# Molecular recognition between a minibinder and a CBS-domain protein

The target is a signal transduction protein with CBS domains from Pseudomonadota, possibly represented here by only one domain.

Target sequence: MSKPAVSELILHRSPIVMRDTATVLEACKIMQKHRIGAIIVVDEEKRPVGIFTGRDAVNRVLAKGLDGRRTLLSAVMTAKPDCVSPDWVTLDALRQMSDCGYRHLPVVKDGKIVGLVSRGDFRLMDQVRLDEETGYWERI

Starting minibinder: GISLREFVKRLVAFSDYQIEEKGISPEKVFEKLEDIMKKRGLSEEQYYRLRVYFYNYLYFKYEHLQ

Here is the predicted structure of the unmutated complex.
Amino acid sequence: MSKPAVSELILHRSPIVMRDTATVLEACKIMQKHRIGAIIVVDEEKRPVGIFTGRDAVNRVLAKGLDGRRTLLSAVMTAKPDCVSPDWVTLDALRQMSDCGYRHLPVVKDGKIVGLVSRGDFRLMDQVRLDEETGYWERI
Amino acid sequence: GISLREFVKRLVAFSDYQIEEKGISPEKVFEKLEDIMKKRGLSEEQYYRLRVYFYNYLYFKYEHLQ
């Protein structure tokens, strides 16, 4: 019996990326529109340089009184986030998220972003809602 | 003709019954689930997402009890 791999979780899904020079407001609008909890942040050469989450918007922007219209993702993102590969066993990715307090892990192959794993990928109701095309955000 | 939601709920109940009442190992139950899901005619995405879900469900619910 083969253990499920991260590649199985990200099948047919493309993560949404934004430039490190994009604003927090732009990122939050994208997260709202696509009902996602995280944006992978890239540099001018499209290399992954950070991750920005809804949690970051609360803790690093709103709670700090920063103006999301003027705050760049580079100023408030988690730089150099931990990443996994498509070949990782899904259980190990889940353990890393639990042990390190991450809700999202970028998936990288050959230096390129190929996906994003979230804790919601392991919940039954999120799987059912995706099939119903409800478009629900990953539940907190 | 049952919905995907109902299908998944039935698989959860089936898995719990097989392990708790029949004493079948979580590993063997997972193999049975794979066969059942393959016969349902799920899309590739649906199949792999449910495969990941049930593997983790069985691992955390039952292997920590052994």
């Amino acid at each position: 019996m083969s253990k499920p791999a991260v590649s199985e979780l990200i099948l047919h899904r493309s993560p949404i990326v934004m430039r490190d020079t994009a604003t927090v407001l732009e990122a939050c609008k994208i997260m709202q529109k696509h009902r996602i909890g995280a944006i992978i942040v890239v540099d001018e050469e499209k290399r992954p340089v950070g991750i920005f989450t809804g949690r970051d918007a609360v803790n690093r922007v709103l709670a700090k009184g920063l103006d999301g219209r003027r705050t760049l993702l580079s100023a408030v993102m988690t730089a150099k986030p931990d990443c996994v590969s498509p070949d990782w066993v899904t259980l190990d990715a889940l353990r890393q998220m639990s042990d390190c307090g991450y809700r999202h892990l970028p998936v990288v192959k050959d230096g390129k972003i190929v996906g994003l794993v979230s804790r919601g990928d392991f919940r039954l109701m999120d799987q059912v809602r995706l099939d119903e095309e409800t478009g629900y955000w990953e539940r907190i | 003709g049952i919905s995907l939601r109902e299908f998944v709920k039935r698989l959860v109940a089936f898995s719990d019954y097989q392990i708790e009442e029949k004493g079948i190992s979580p590993e063997k139950v997972f193999e049975k689930l794979e066969d059942i899901m393959k016969k349902r005619g799920l899309s590739e995405e649906q199949y792999y997402r449910l495969r990941v879900y049930f593997y983790n469900y069985l691992y955390f619910k039952y292997e920590h009890l052994q």

All structures and binding changes described here are computational predictions, not experimental observations.

## The middle of the binder's third helix

The first variant carries Q46I in the binder's third helix. The starting design cannot be placed reliably on the target, so Gln46 has no assignable partner. The mutation is expected to enhance affinity, and the variant becomes the current lead. Ile46 rests against target Tyr136, suggesting that a nonpolar side chain beside this aromatic residue helps to seat the binder.

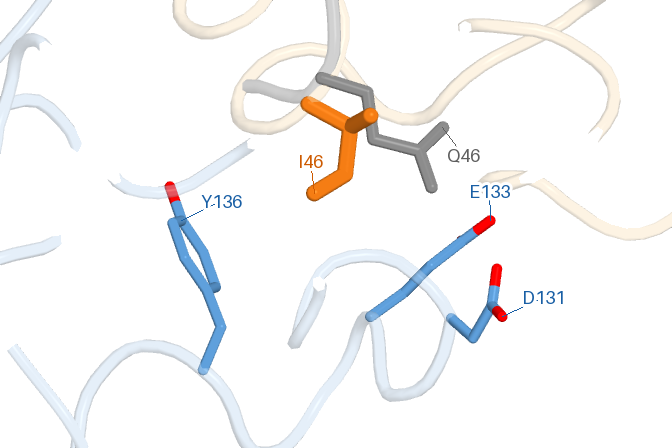
Q46I near target Asp131, Glu133 and Tyr136, with the old side chain in gray, the new one in orange and target residues in blue. The close-ups each come from a single predicted structure, whose polar contacts are dashed; only those that persist from model to model count as bonds in the text.

In R51K/F54A, binder Phe54 has no persistent target contact, whereas Arg51 hydrogen-bonds to the backbone and side chain of target Ser2, lies against Pro4 and forms a salt bridge with Glu8. The variant ranks far worse and is dropped. Its placement becomes uncertain. Lysine keeps the charge but lacks arginine's flat, multiply hydrogen-bonding guanidinium group, a plausible cause, although losing Phe54 could also disturb the fold.

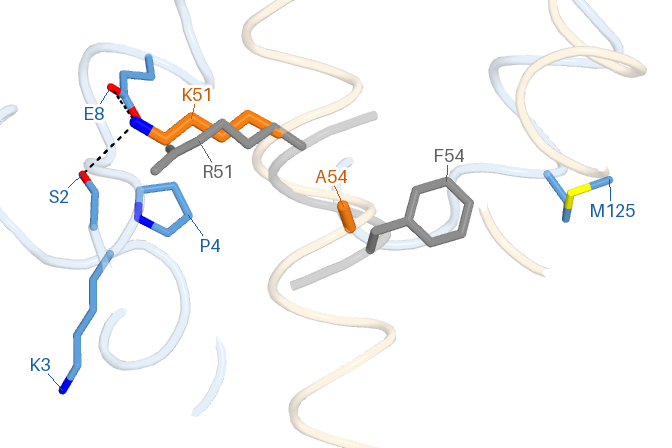
R51K/F54A with target Ser2, Lys3, Pro4, Glu8 and Met125.

V52A trims a binder valine that touches target Pro4, Leu9, Thr90 and Phe122. It is predicted to be beneficial and is kept. Ala52 retains only target Thr90, but binder Arg5, Phe30 and Leu50 now meet target Glu132, Pro4 and Leu124, respectively. A smaller side chain may let the surrounding surfaces settle together.

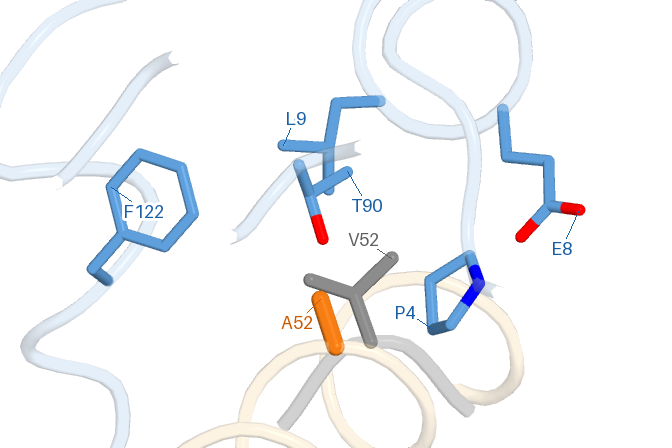
V52A among target Pro4, Leu9, Thr90 and Phe122.

R51E reverses the charge of the binder arginine that engages target Ser2, Pro4 and Glu8. This variant is expected to be a much weaker binder, so Arg51 stays. No dependable binding mode remains, probably because glutamate cannot donate the same hydrogen bonds and would repel target Glu8.

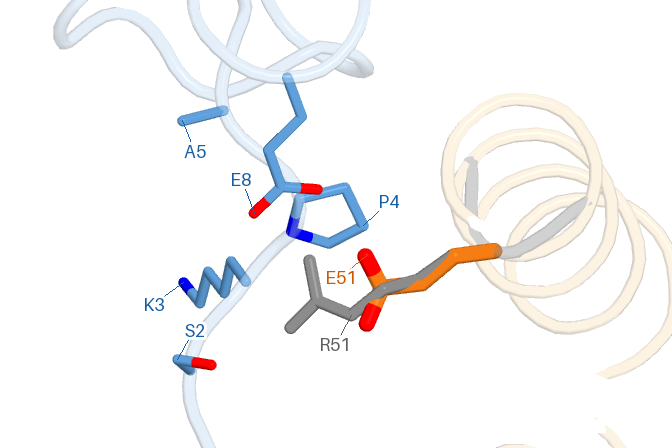
R51E laid onto the earlier design's pose, beside target Ser2, Lys3, Pro4 and Glu8.

## Facing the target's N-terminal segment

V12E/Y48F alters binder Val12, a first-helix residue without a regular target partner, and Tyr48, which lies against target Glu8 and Leu11. The pair is expected to help, and both mutations enter the current lead. Phe48 keeps the same neighbors, and Glu12 makes no lasting contact. The binder shifts, however: its Leu4 and Ile46 reach target Trp137 and its Val8 reaches Leu124, while its Arg5 and Tyr53 leave target Glu132 and Met125. The new nonpolar packing may explain the gain, which cannot be assigned to either mutation alone.

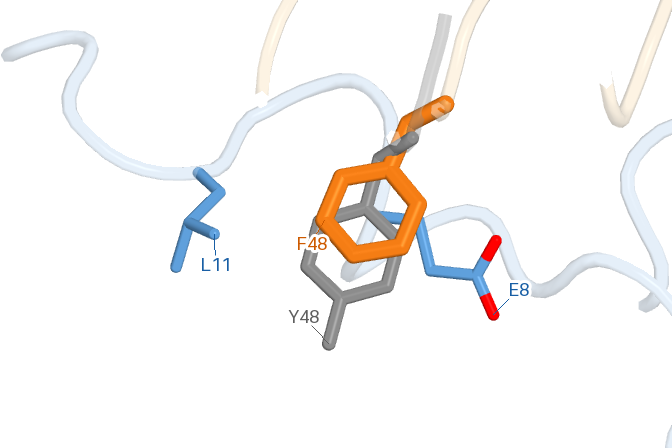
Y48F beside target Glu8 and Leu11.

Y55R replaces a third-helix tyrosine nestled against target Lys3, Pro4 and Leu91. It is predicted to be strongly deleterious and is discarded. The complex no longer has a well-defined arrangement. Arginine probably substitutes poorly for a ring against proline and leucine, and it would bring positive charge near target Lys3.

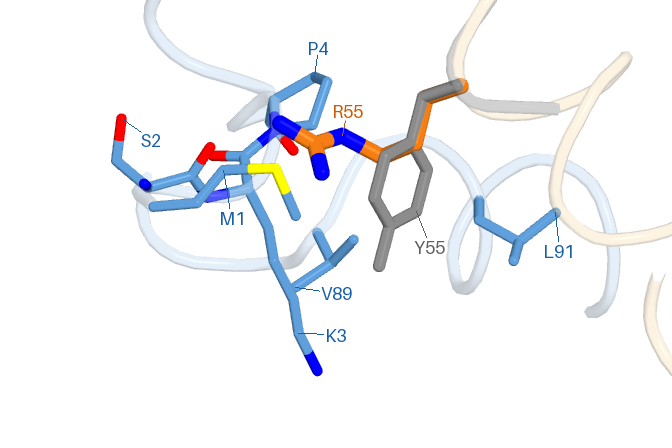
Y55R superimposed on the earlier design's pose, with target Lys3, Pro4, Val89 and Leu91.

E44F/F48T changes two binder residues that share target Leu11. Glu44 also hydrogen-bonds to target His12, and Phe48 also touches target Glu8. The combination is expected to reduce affinity sharply and is not retained. Without a trustworthy placement, the new contacts are unknown. Phenylalanine cannot reproduce the glutamate's hydrogen bond, and threonine covers much less surface than a ring, so either loss could be responsible.

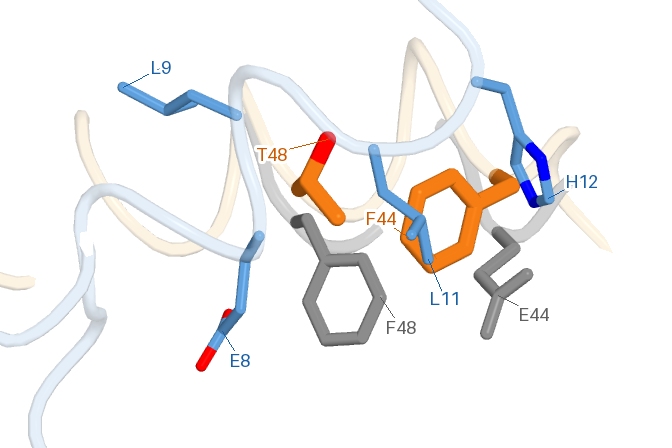
E44F/F48T with target Glu8, Leu9, Leu11 and His12.

G1H/F30W modifies the binder's terminal glycine, which has no settled contact, and second-helix Phe30, which touches target Pro4. The result is predicted to be neutral, leaving the current lead unchanged. His1 reaches target Glu138 and Arg139, while Trp30 spans target Met1 and Pro4. These added contacts involve the target's chain ends, whose likely mobility may limit their value.

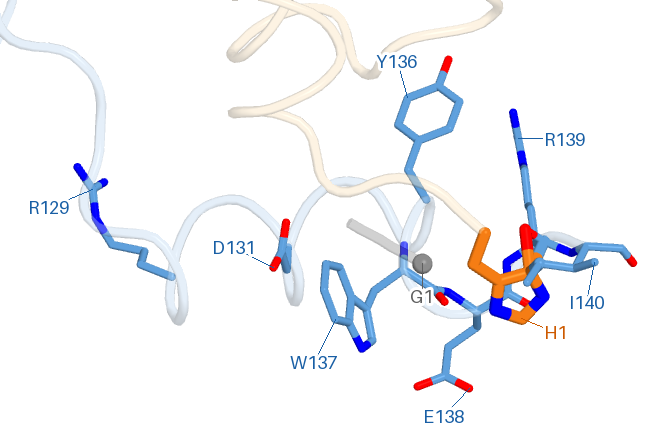
G1H near target Trp137, Glu138 and Arg139.

## The patch around target Thr90 and Leu91

N56T/F60T lies farther along the third helix. Binder Asn56 only grazes target Leu91, Leu94 and Phe122, while Phe60 leans on Leu91. The variant ranks better and becomes the current lead. Thr56 now sits against target Leu91, whereas Thr60 merely brushes Leu91 and Arg95. Binder Ala52 and Tyr55 gain target Leu9 and Val89, respectively. Meanwhile, binder Arg51 loses its bond to the side chain of target Ser2, and binder Tyr53 and Tyr59 ease away from target Leu124 and Leu91. The methyl group of Thr56 may suit this nonpolar patch better than an amide, though neither mutation is tested alone.

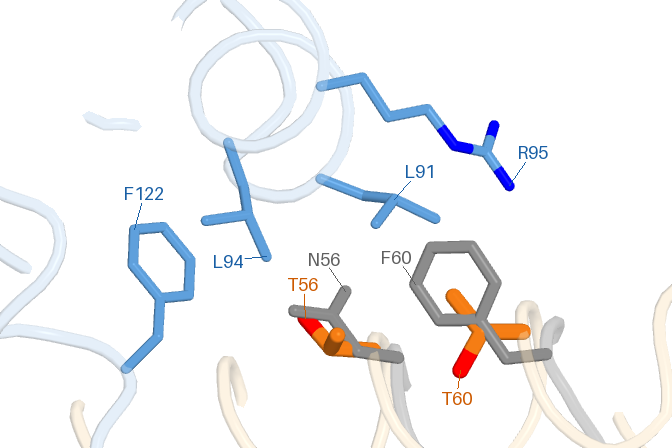
N56T/F60T facing target Leu91, Leu94, Arg95 and Phe122.

Of the binder residues changed in E21K/L50M/Y59M, Glu21 and Leu50 now lack stable target contacts, and Tyr59 skims target Leu91 and Arg95. This variant is expected to be a stronger binder, and all three mutations are carried forward. Met59 settles against target Leu91, Lys21 and Met50 stay unengaged, and binder Tyr55 loses target Val89. Flexible methionine may fit the leucine better than tyrosine does, but indirect effects of the other mutations remain possible.

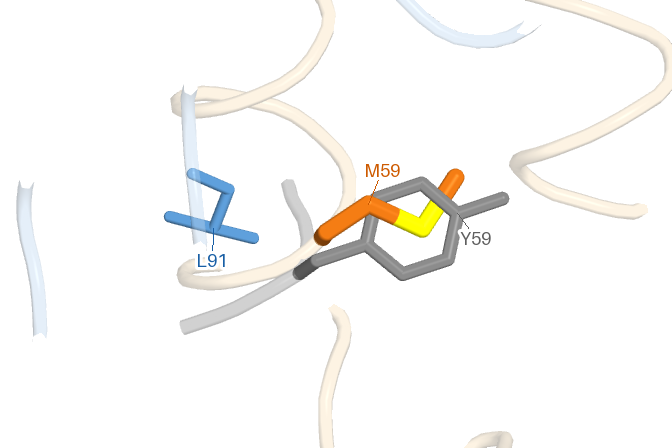
Y59M next to target Leu91.

F48Y/A52V restores two starting residues where binder Phe48 touches target Glu8 and Leu11, and Ala52 touches target Leu9 and Thr90. The reversion is expected to hurt and is set aside. Tyr48 keeps the same partners and Val52 adds target Phe122, but binder Arg51 loses a hydrogen bond to the backbone of target Lys3, and Thr56 loses target Leu91. Together with V52A, this suggests that valine wedges neighboring contacts apart, although the tyrosine may contribute.

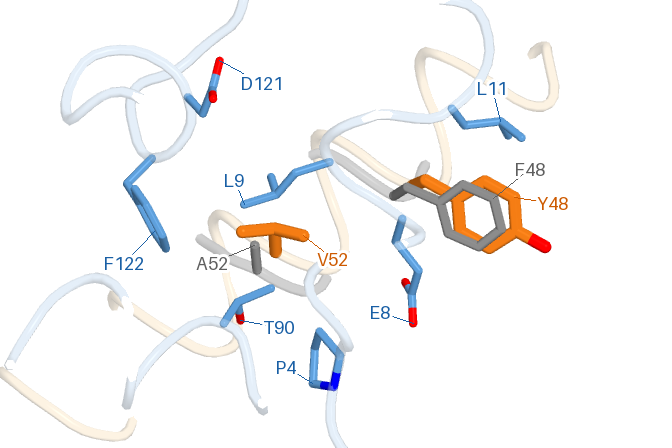
F48Y/A52V with target Glu8, Leu9, Leu11, Thr90 and Phe122.

## Around target Trp137 and Glu8

S43L changes a serine with no consistent target contact in the binder loop preceding the third helix. The variant ranks about the same and is not adopted. Leu43 makes only glancing contact with target Tyr136, probably burying too little surface to matter.

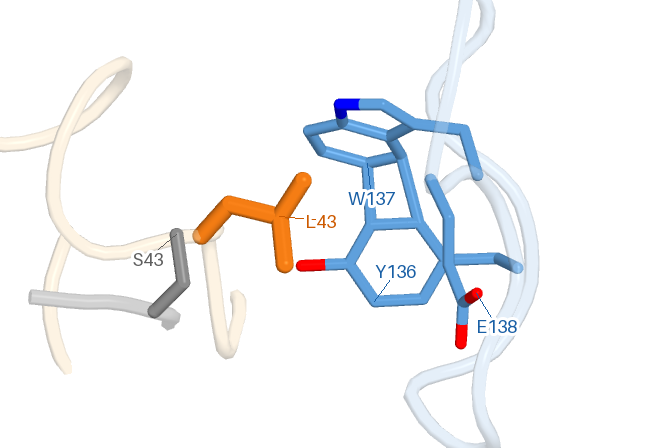
S43L near target Tyr136, Trp137 and Glu138.

R51N shortens the binder arginine, which in the current lead bonds to the backbones of target Ser2 and Lys3, covers Pro4 and pairs with Glu8. The mutation is expected to reduce affinity greatly and is rejected. Asn51 scarcely reaches target Pro4, and renewed contact between binder Tyr55 and target Val89 does not compensate. Read alongside lysine and glutamate, asparagine suggests that this position needs reach, positive charge and hydrogen-bond donors together.

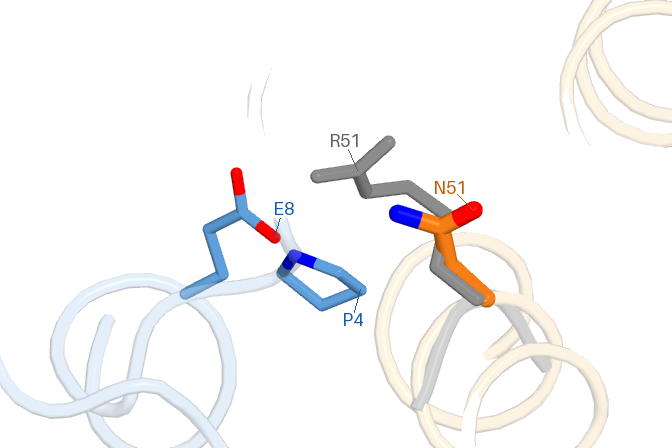
R51N with target Pro4 and Glu8, the old binder laid onto the new pose.

R40M/E63R replaces binder Arg40, a second-helix residue with no sustained target contact, and Glu63, which lightly touches target Arg95. Affinity is expected to change little, and the current lead stands. Met40 lies against target Trp137 and forms a backbone hydrogen bond with it, while Arg63 has no regular partner. The contacts do not explain why this brings no gain.

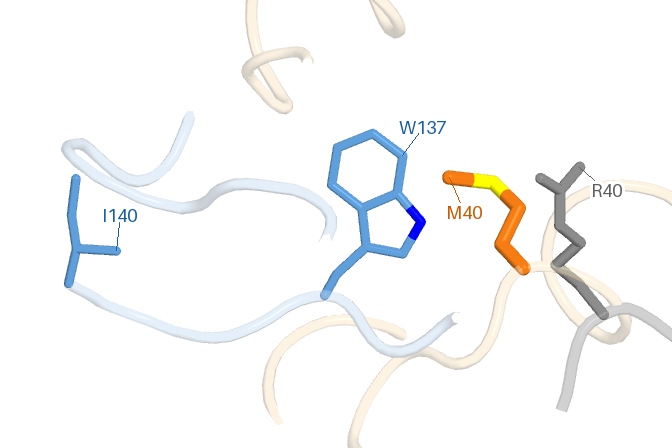
R40M beside target Trp137 and Ile140.

L42F/S43V alters two binder loop residues, neither in steady contact with the target. The pair is predicted to be neutral and is left behind. Phe42 rests on target Trp137, and Val43 just reaches it. With binder Ile46 already against that tryptophan, further nonpolar contact may add little.

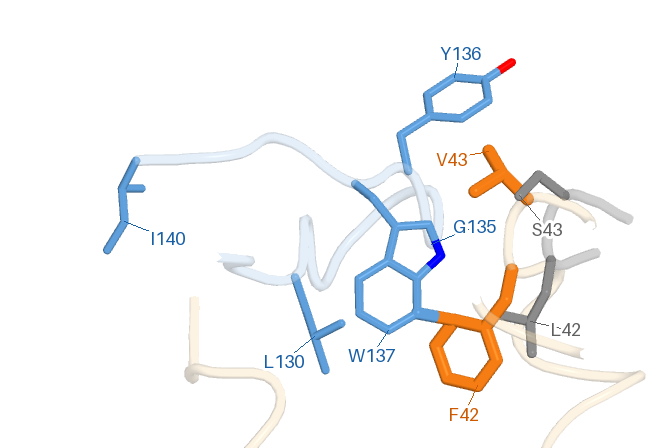
L42F/S43V near target Leu130, Tyr136, Trp137 and Ile140.

Q18L/I46K/T56L changes binder Gln18, unengaged in the first helix, along with Ile46 and Thr56, which touch target Trp137 and Leu91, respectively. The variant ranks worse and is not kept. The binder shifts, Leu18 and Lys46 have no lasting partners, and Leu56 meets target Leu94 and Phe122 instead of Leu91. Lost nonpolar packing at binder position 46 and excess bulk at 56 are both plausible causes.

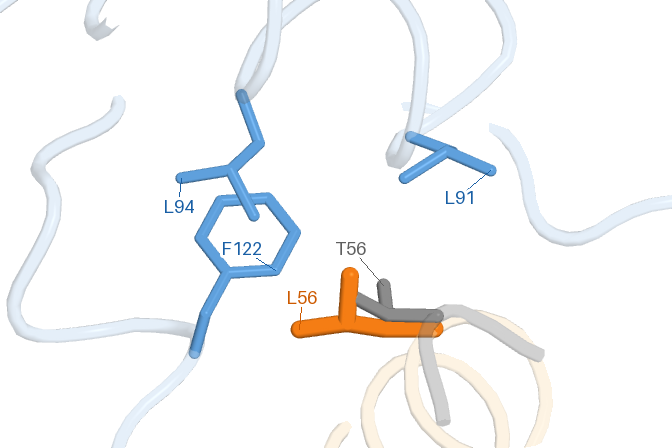
T56L among target Leu91, Leu94 and Phe122.

## The interface as a whole

The best design overall combines V12E/E21K/Q46I/Y48F/L50M/V52A/N56T/Y59M/F60T. It ranks far better than the starting design, and its interface is predicted with confidence.

Final minibinder: GISLREFVKRLEAFSDYQIEKKGISPEKVFEKLEDIMKKRGLSEEIYFRMRAYFYTYLMTKYEHLQ

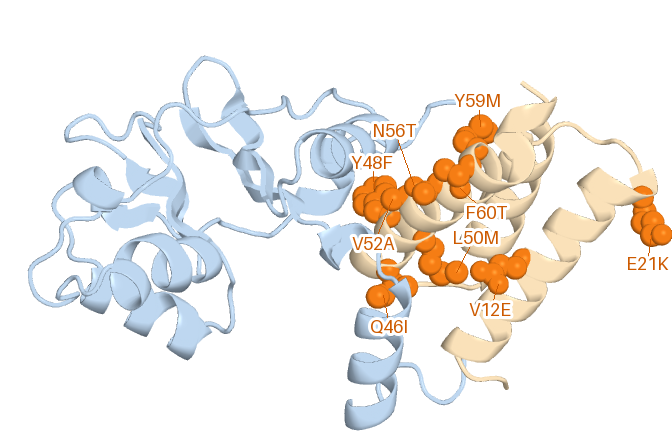
The final complex, with the target in pale blue, the binder in pale orange and side chains that differ from the start as orange spheres.

The predictions favor an interface carried by the binder's third helix. Its best-supported requirement is Arg51, which joins the target's N-terminal backbone to Glu8. Around it, they favor aromatic Tyr55 against target Lys3, Pro4 and Leu91, a small alanine at 52, and nonpolar Ile46 beside target Trp137. With less certainty, because the evidence comes from combined mutations, they favor Glu44 bonding to target His12, Phe48 on target Leu11, and compact Thr56 with flexible Met59 on target Leu91. Binder Leu4, Val8 and Tyr53 add packing on target Val128 and Leu124, and binder Phe30 covers target Met1 and Pro4.

The same predictions argue against replacing binder Arg51, putting positive charge at 55 or probably 46, and adding bulk at 52 or possibly 56. Extra contacts with the target's chain ends bring no predicted gain in the variants that add them at binder positions 1, 30, 40 and 42. A close fit along the central helix appears to matter more than a wider footprint.